Q: How can an antibody grip a mostly helical surface where nonpolar and aromatic side chains lie among charged ones? It has to cover the greasy patches while giving polar groups partners to replace the water they lose. The target is the curli production assembly/transport component CsgE from Salinibacter, possibly a single domain of it.

Target sequence: MRGLVVDETITPQGRTFYTEFYGVWQSPPVDGFYTVEVREKPTPGRAALVRVFVNDDVTFQARLQPRTDIAERALQAARRTYGYVRSGQGILQIY

Starting antibody Fv: VH: QVQLVQSGAEVKKPGSSVKVSCKASGGNFSKLIIHWVRQAPGQGLEWIGRIILVMGLANYNQKFKGRATITADKSTSTAYMELSSLRSEDTAVYYCARGGEKSLFVLAYWGQGTLVTVSS VL: QIQLTQSPSSLSASVGDRVTITCSASSSVPDIYWYQQKPGKAPKAWIYYTSKLASGVPSRFSGSGSGTDYTLTISSLQPEDFATYYCQQNLPPSATFGGGTKVEIK

Backbone model:
């Protein structure tokens, strides 16, 4: 089954994170349905809080501050999320 | 301080294989994405594939189906691209490249290029 | 696999001319990246994320577009701008380059 990737980002920094994440994202070979979502919680400061979800499980989060290497964070997120999905955790089984 | 140094030029016969190396310095090799791009004489740029080192995954242009293999050796900070079943149209300069701080996909750092000549 | 078609494949222009290069994708892409290449040299990153200039790129360059249609524009061509320009997309599972646009002196 192929995973669906959903962009729920709001800010320019969040959008950049999503774009870099999506660019490296690959669905591992697993049986079952899952969705990958990139969500963002806006903050009053110059930081954005991003989280990556596989279904309802958080696989990665980070604050994106003005000096943050967003591309590096997105790569880390893809690595962790890939490992999480590959393990079969949080994946909906089809009977 | 980031530098990509490639192996030297090669002359190959049709049907043989070539393996081009790309040694990276000035950074954390394990966090890199290394791309391979070629350019035939007088022609445009052609993406061959990439290796995502933290995930151990490679992606390829379908044009090179089954002929290209991209690998890396973390202990020597070196990426490799091997192209098999060489033909005369594979004569090209082969580049390795990597992303910069602003994007994993903007190829900001390039090796010097490796000329591979395929002739009978 | 997404194909990128650049137009024109070559052009001749004079110093001071406004030059526009197009890049059309076979299906929608989120962004286009541009590279400048001079003979005998590796390409240089020029524009990223469609419209953002790479470090050291003069302000006479601009990029725009969305969906399938993108452009690189040089508002007043200078002698150092004579080069070949390539567009690129990176939408998984592939990455592709356009065929290039050679900008020559008239």
């Amino acid at each position: 089954m192929r995973g669906l990737v959903v962009d729920e980002t709001i800010t320019p920094q969040g959008r950049t994170f999503y774009t870099e994440f999506y660019g490296v994202w690959q669905s591992p070979p697993v049986d079952g349905f899952y969705t990958v979502e990139v969500r963002e919680k806006p903050t009053p400061g110059r930081a954005a809080l991003v989280r990556v979800f596989v279904n309802d499980d958080v696989t990665f989060q980070a604050r994106l501050q003005p000096r943050t290497d967003i591309a590096e964070r997105a790569l880390q997120a893809a690595r962790r999320t890939y490992g999480y999905v590959r393990s079969g955790q949080g994946i909906l089984q089809i009977y | 301080q980031v530098q990509l140094v490639q192996s030297g030029a090669e002359v190959k016969k049709p049907g043989s294989s070539v393996k081009v190396s790309c040694k990276a310095s000035g950074g954390n090799f394990s966090k890199l994405i290394i791309h391979w791009v070629r350019q035939a004489p007088g022609q445009g740029l052609e993406w061959i594939g990439r290796i995502i080192l933290v995930m151990g995954l490679a992606n390829y242009n379908q044009k090179f189906k089954g002929r290209a293999t991209i690998t890396a050796d973390k202990s020597t900070s070196t990426a490799y691209m091997e192209l098999s079943s060489l033909r005369s149209e594979d004569t090209a300069v082969y580049y390795c490249a990597r992303g910069g701080e602003k994007s994993l996909f903007v190829l900001a750092y390039w090796g010097q290029g490796t000329l591979v000549t395929v002739s009978s | 696999q997404i194909q990128l078609t650049q137009s024109p494949s070559s052009l001749s222009a004079s110093v001071g001319d406004r030059v526009t290069i197009t890049c059309s994708a076979s299906s929608s892409v989120p962004d286009i990246y541009w590279y400048q290449q001079k003979p005998g040299k590796a390409p240089k990153a020029w524009i990223y994320y469609t419209s953002k200039l790479a470090s050291g790129v003069p302000s006479r360059f601009s990029g725009s577009g969305s969906g399938t249609d993108y452009t690189l524009t040089i508002s007043s061509l200078q002698p150092e701008d004579f080069a070949t320009y390539y567009c690129q997309q990176n939408l998984p599972p592939s990455a592709t380059f356009g065929g290039g646009t050679k900008v020559e002196i008239k």

A: All structures and binding effects described here come from computation, and none is measured in a laboratory. Numbering runs sequentially along each chain.

At the start, heavy-chain CDR-H2 lies against target Val24, Gln26 and the helix from Leu75 to Tyr82. CDR-H3 and light-chain Tyr49 hydrogen-bond to target Glu20, while CDR-L3 covers target Tyr22 and Gly23. Heavy-chain Lys31 forms a salt bridge with target Glu72.

Q: With that design as the reference, what does light-chain Pro30Leu do?

A: This mutation is predicted to be damaging. The CDR-L1 proline has no steady contact with the target, whereas leucine reaches target Tyr22. That added contact does not explain the result, though losing proline's restraint on the loop might. The reference stays.

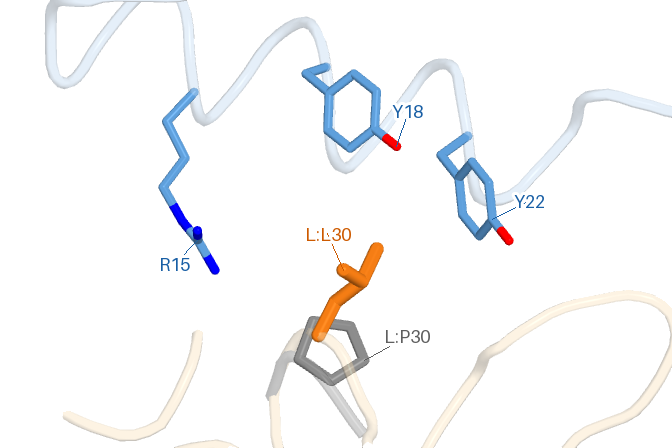
Light-chain Pro30Leu near target Arg15, Tyr18 and Tyr22, with the old side chain gray, the new one orange and target residues blue. Dashes in these pictures mark polar contacts in a single prediction; only those that persist from model to model count as bonds in the text.

Q: What about heavy-chain Leu57Ser together with Leu104Phe?

A: The pair is predicted to be severely damaging. In the reference, Leu57 in CDR-H2 rests against target Gln26 and Tyr82. Leu104 in CDR-H3 meets target Ala71 and Leu75, and its backbone hydrogen-bonds to target Glu20. The variant has no reliable bound model. Serine may cover too little surface, or phenylalanine may fit poorly, but their effects cannot be separated.

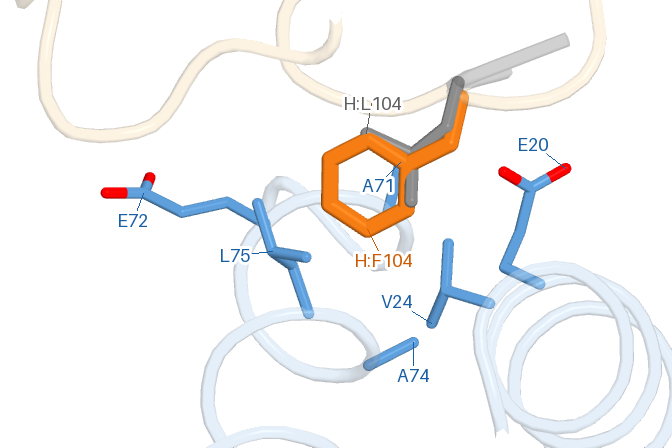
Heavy-chain Leu104Phe near target Glu20, Ala71 and Leu75, with the variant laid onto the reference pose.

Q: How does heavy-chain Asn59Ser fare with light-chain Tyr49Leu?

A: The prediction is again strongly damaging. Heavy-chain Asn59 hydrogen-bonds to target Gln26, and light-chain Tyr49, in CDR-L2, lies over target Thr16 and Thr19 while hydrogen-bonding to Glu20. Where the variant sits is uncertain. Serine has less reach than asparagine and leucine lacks a hydroxyl, so both polar links could suffer.

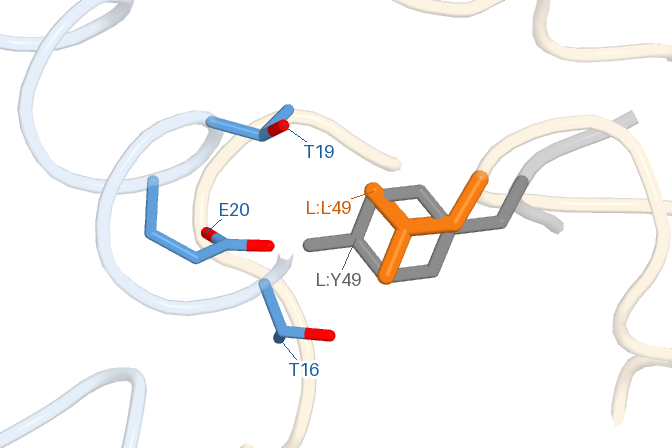
Light-chain Tyr49Leu beside target Thr16, Thr19 and Glu20.

Q: And heavy-chain Val54Ile?

A: It is predicted to be tolerated, with essentially no change. Both side chains at this CDR-H2 position touch target Leu75 and Arg79, suggesting room for an extra carbon but no reward for it. The reference keeps valine.

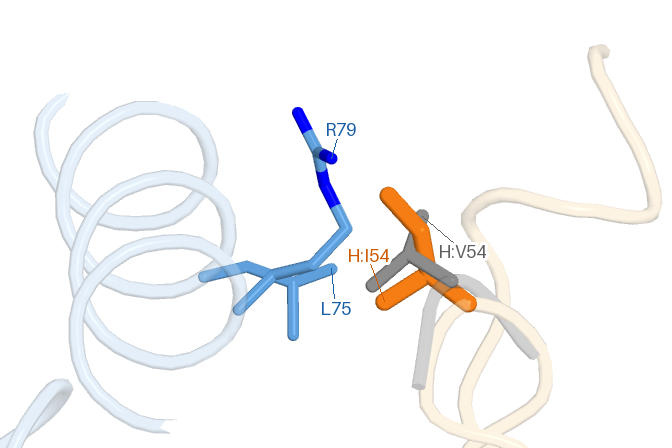
Heavy-chain Val54Ile beside target Leu75 and Arg79.

Q: What happens with heavy-chain Ser103Tyr and light-chain Leu91Phe?

A: Together they are predicted to be highly damaging. Heavy-chain Ser103 in CDR-H3 normally hydrogen-bonds to target Glu20, and light-chain Leu91 in CDR-L3 leans on target Tyr22. No dependable placement emerges for the variant. Either new ring might crowd the interface, and tyrosine is unlikely to put its hydroxyl where serine does.

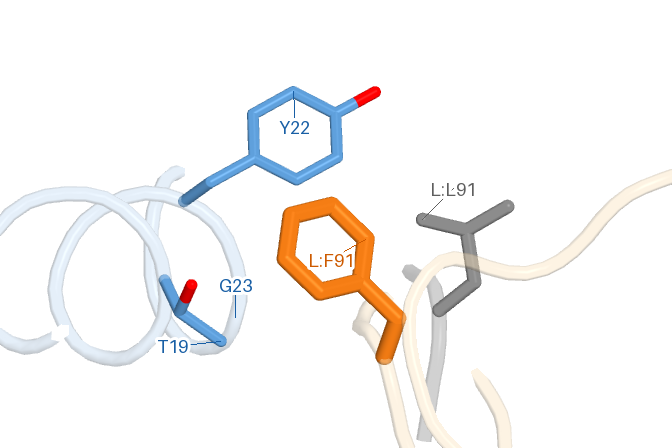
Light-chain Leu91Phe near target Thr19, Tyr22 and Gly23, with the variant superimposed on the reference pose.

Q: What does light-chain Leu91Thr do?

A: Threonine is predicted to be advantageous, and this variant becomes the reference. Where leucine presses against target Tyr22, threonine only grazes it, so added contact cannot account for the gain. A smaller, more polar side chain may simply sit more comfortably in this loop.

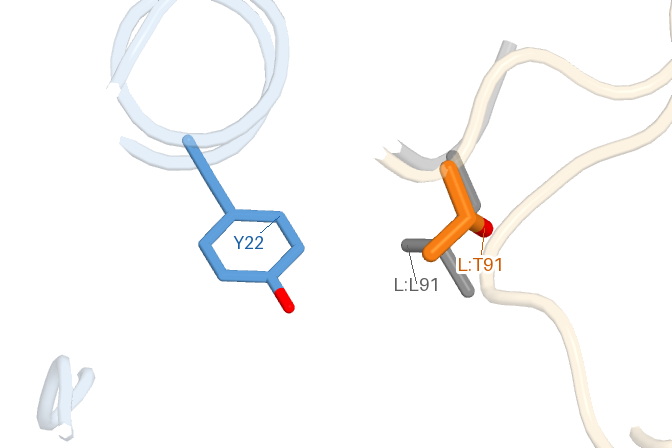
Light-chain Leu91Thr next to target Tyr22.

Q: How about heavy-chain Lys102Arg with Phe105Leu?

A: This CDR-H3 pair is predicted to be advantageous, and both mutations join the reference. Lys102 only brushes target Glu20, and arginine keeps the positive charge while brushing target Ala71 too. Phe105 covers target Glu20, Gly23 and Val24, whereas leucine shifts to Thr19, Glu20 and Gly23. Neighboring heavy-chain Leu104 loses its packing against target Glu20. Leucine may fit better over the shallow spot that glycine leaves on the helix, but neither mutation can be credited alone.

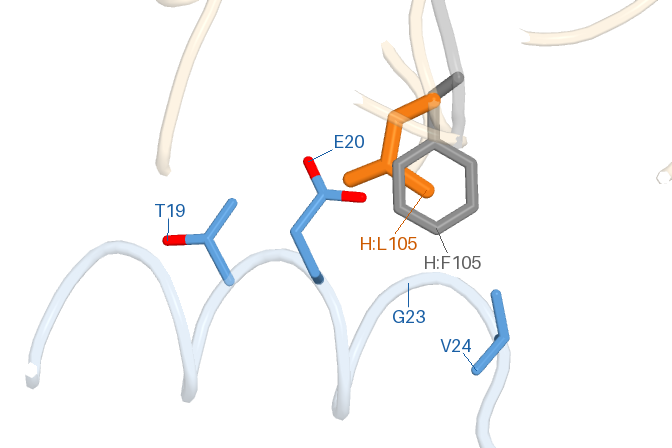
Heavy-chain Phe105Leu beside target Thr19, Glu20, Gly23 and Val24.

Q: What is the effect of heavy-chain Val54Trp?

A: It is predicted to be severely damaging. Tryptophan keeps valine's contacts with target Leu75 and Arg79 and adds target Val24, which heavy-chain Leu104 now also touches. However, heavy-chain Ile52 loses target Val24, and heavy-chain Met55 loses target Ala78 and Arg79. Given that isoleucine is tolerated, the likely problem is a ring large enough to displace its neighbors.

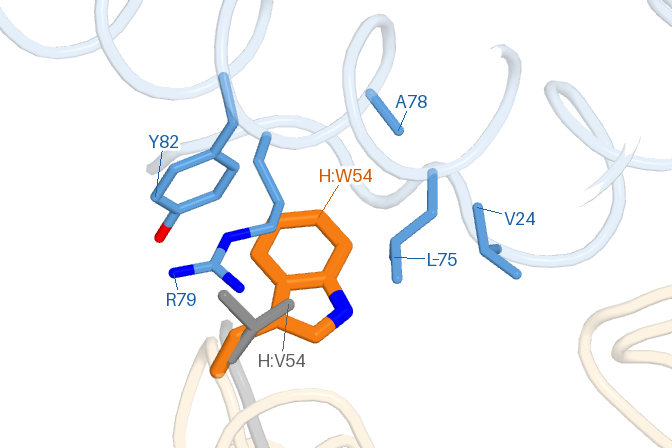
Heavy-chain Val54Trp near target Val24, Leu75, Ala78 and Arg79, with the old binder laid onto the new pose.

Q: And heavy-chain Ser103Pro combined with Leu105Glu?

A: That combination is predicted to be very damaging. The reference uses Ser103 to hydrogen-bond to target Glu20, and Leu105 to cover target Thr19, Glu20 and Gly23. The variant's contacts cannot be assigned with confidence. Proline removes the hydroxyl and constrains the backbone, while glutamate could bring a negative charge near target Glu20. Either might be responsible.

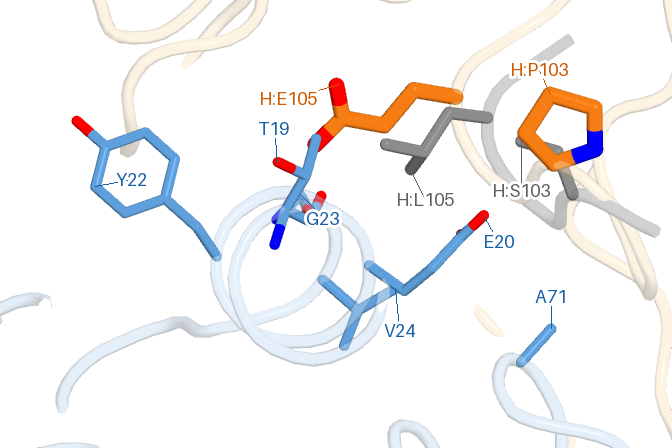
Heavy-chain Leu105Glu and Ser103Pro near target Thr19, Glu20, Gly23 and Ala71.

Q: What does heavy-chain Leu104Trp bring?

A: The predicted effect is damaging. Tryptophan retains leucine's backbone hydrogen bond to target Glu20 and its packing against Ala71 and Leu75. It also reaches target Val24 and hydrogen-bonds to the backbone of Ala71. These contacts leave the loss unexplained, although accommodating the ring may carry a cost.

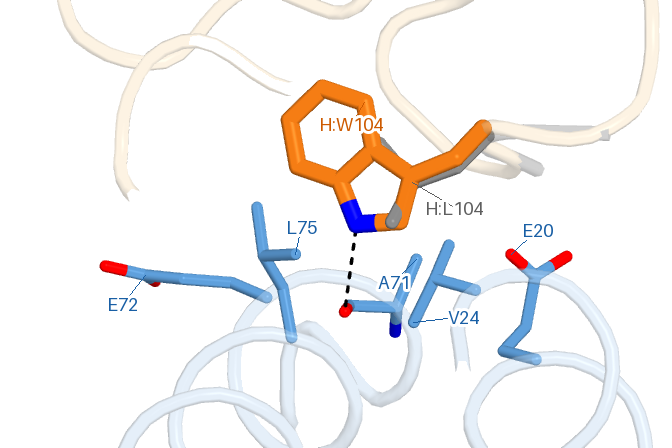
Heavy-chain Leu104Trp among target Glu20, Val24, Ala71 and Leu75.

Q: What about heavy-chain Lys31Ser and Leu104Lys, with light-chain Pro30Leu and Asn90Thr?

A: The set is predicted to be advantageous, and all four mutations enter the reference. In the heavy chain, position 31 of CDR-H1 trades its salt bridge with target Glu72 for a hydrogen bond, and Lys104 takes over the bridge. Lysine's long hydrocarbon stem suits the packing against target Ala71, Glu72 and Leu75, and its backbone still bonds to Glu20.

In the light chain, Pro30 has by now a backbone hydrogen bond to target Arg15, whereas Leu30 lies across target Tyr18, Thr19 and Tyr22. Light-chain position 90 only skims target Gly23 before and after, and light-chain Pro92 gains target Val24. Since Pro30Leu alone is predicted to damage the starting design, it may depend on context or be carried by the other mutations.

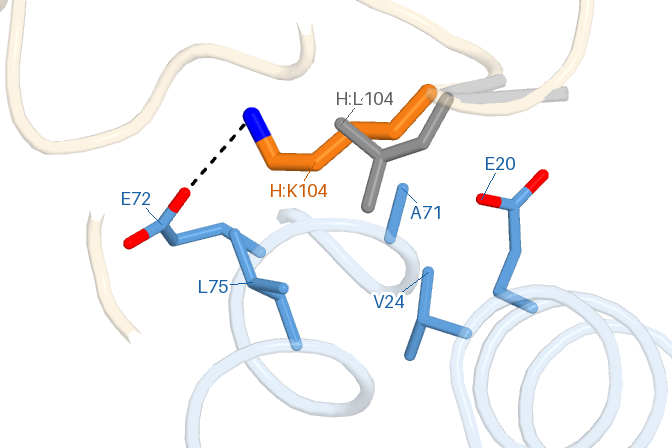
Heavy-chain Leu104Lys among target Glu20, Ala71, Glu72 and Leu75.

Q: What happens with the reversal, heavy-chain Lys104Leu?

A: Restoring leucine is predicted to be damaging, so lysine stays. Leucine keeps the contacts with target Glu20, Ala71 and Leu75 but loses Glu72, as does heavy-chain Ser31. Light-chain Pro92 loses target Val24, while light-chain Leu30 and Asp31 gain a backbone hydrogen bond and a salt bridge, respectively, to target Arg15. This single mutation isolates lysine's benefit in this background, which probably comes from pairing with target Glu72.

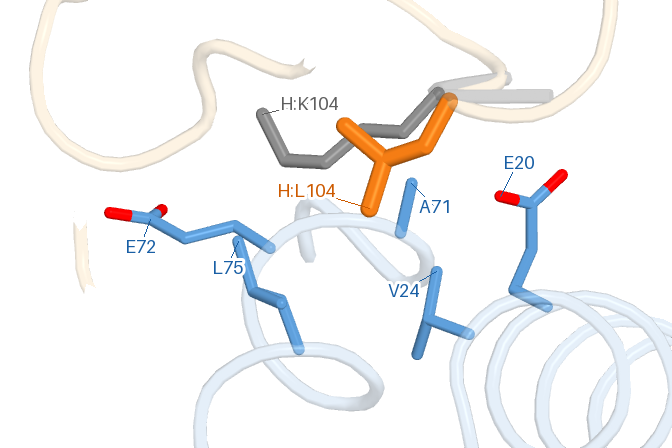
Heavy-chain Lys104Leu among target Glu20, Ala71, Glu72 and Leu75.

Q: How do heavy-chain Ser31Val and Asn59His fare alongside light-chain Leu30Ala and Tyr33Thr?

A: They are predicted to be strongly damaging as a group. Heavy-chain Val31 gives up the hydrogen bond to target Glu72 and scarcely reaches Leu75, though heavy-chain His59 keeps the bond to target Gln26 and adds packing there. Light-chain Ala30 leaves target Tyr18, Thr19 and Tyr22, and light-chain Thr33 loses tyrosine's faint contact with Thr19. Heavy-chain Lys104 also loses its salt bridge and its packing against target Leu75. The harm plausibly reflects several losses at once.

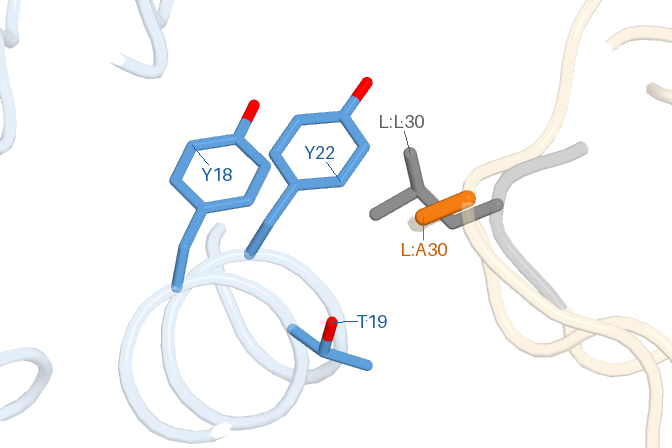
Light-chain Leu30Ala near target Tyr18, Thr19 and Tyr22.

Q: And heavy-chain Leu105Ser with light-chain Leu30Val?

A: This variant is predicted to be highly damaging. Heavy-chain Leu105 covers target Thr19, Glu20 and Gly23, but serine makes only glancing contact with Glu20, Gly23 and Val24. Light-chain Val30 keeps leucine's partners and adds a backbone hydrogen bond to target Arg15. Elsewhere, light-chain Pro92 gains target Arg2, while heavy-chain Ser31 and Ile52 lose target Glu72 and Val24, respectively. Lost packing in CDR-H3 is a reasonable suspect, though it is not isolated.

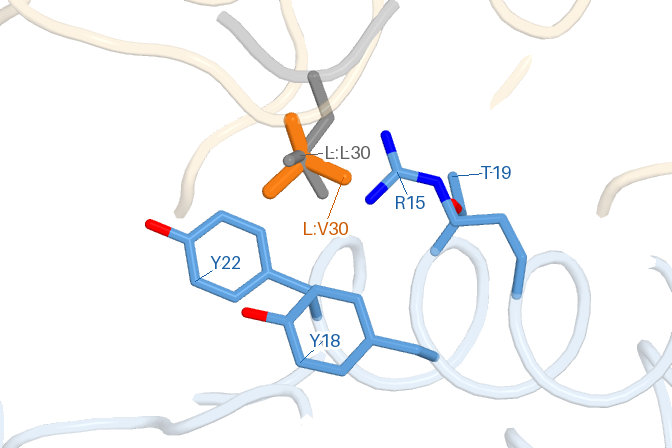
Light-chain Leu30Val near target Arg15, Tyr18, Thr19 and Tyr22.

Q: What about heavy-chain Ile52Tyr and Met55Leu, plus light-chain Tyr33Asn and Pro92Leu?

A: The prediction is severely damaging. In the reference, heavy-chain Ile52 meets target Val24, and heavy-chain Met55 spans target Ala78, Arg79 and Tyr82. Light-chain Tyr33 grazes target Thr19, and light-chain Pro92 covers target Tyr22 through Val24. Several fitted surfaces change together, and without a trustworthy model of the complex the cause remains open.

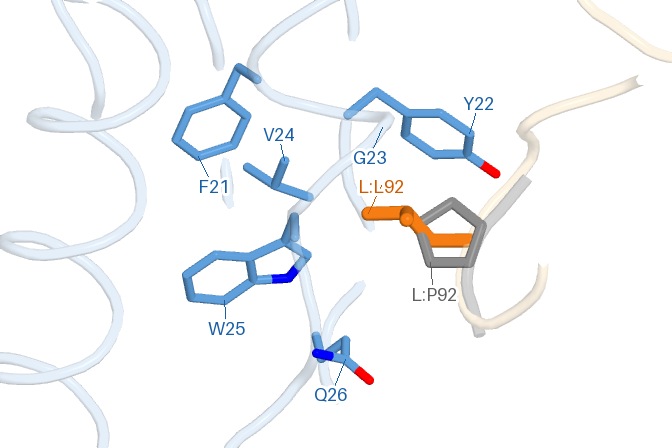
Light-chain Pro92Leu near target Tyr22, Gly23 and Val24, with the variant overlaid on the reference pose.

Q: Which design is best overall?

A: It carries heavy-chain Lys31Ser, Lys102Arg, Leu104Lys and Phe105Leu, with light-chain Pro30Leu, Asn90Thr and Leu91Thr. Together these are predicted to be highly advantageous over the start, and the interface is modelled with confidence.

Its sequence is: VH: QVQLVQSGAEVKKPGSSVKVSCKASGGNFSSLIIHWVRQAPGQGLEWIGRIILVMGLANYNQKFKGRATITADKSTSTAYMELSSLRSEDTAVYYCARGGERSKLVLAYWGQGTLVTVSS VL: QIQLTQSPSSLSASVGDRVTITCSASSSVLDIYWYQQKPGKAPKAWIYYTSKLASGVPSRFSGSGSGTDYTLTISSLQPEDFATYYCQQTTPPSATFGGGTKVEIK

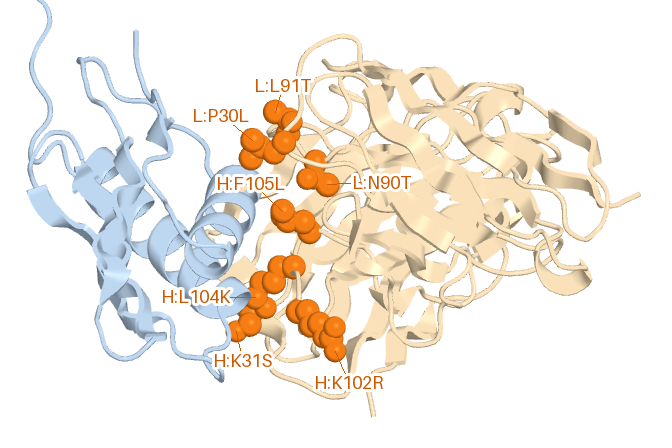
The whole final complex, with the target pale blue, the binder pale orange and side chains that differ from the start as orange spheres.

Q: What does this target want from a binder?

A: The predictions favor polar partners for the target's two interface glutamates. Glu20 takes hydrogen bonds from heavy-chain Ser103, the backbone of heavy-chain Lys104 and light-chain Tyr49. Glu72 pairs with heavy-chain Lys104 and Ser31, and that lysine, combining a nonpolar stem with a positive tip, has direct support from its reversal. Heavy-chain Arg50 and Asn59 add hydrogen bonds to the target's Gly23 backbone and Gln26, respectively.

Around these, the predictions favor moderate nonpolar side chains, with valine or isoleucine at heavy-chain 54, and the smaller, polar threonine at light-chain 91. Heavy-chain Ile52, Met55, Leu57 and Leu105 and light-chain Leu30 and Pro92 supply further packing, though their individual benefits are unproven.

The predictions disfavor tryptophan at heavy-chain 54 or 104, even though it adds contacts. They also disfavor combinations that remove hydrogen-bond donors to target Glu20 or put serine or glutamate at heavy-chain 105.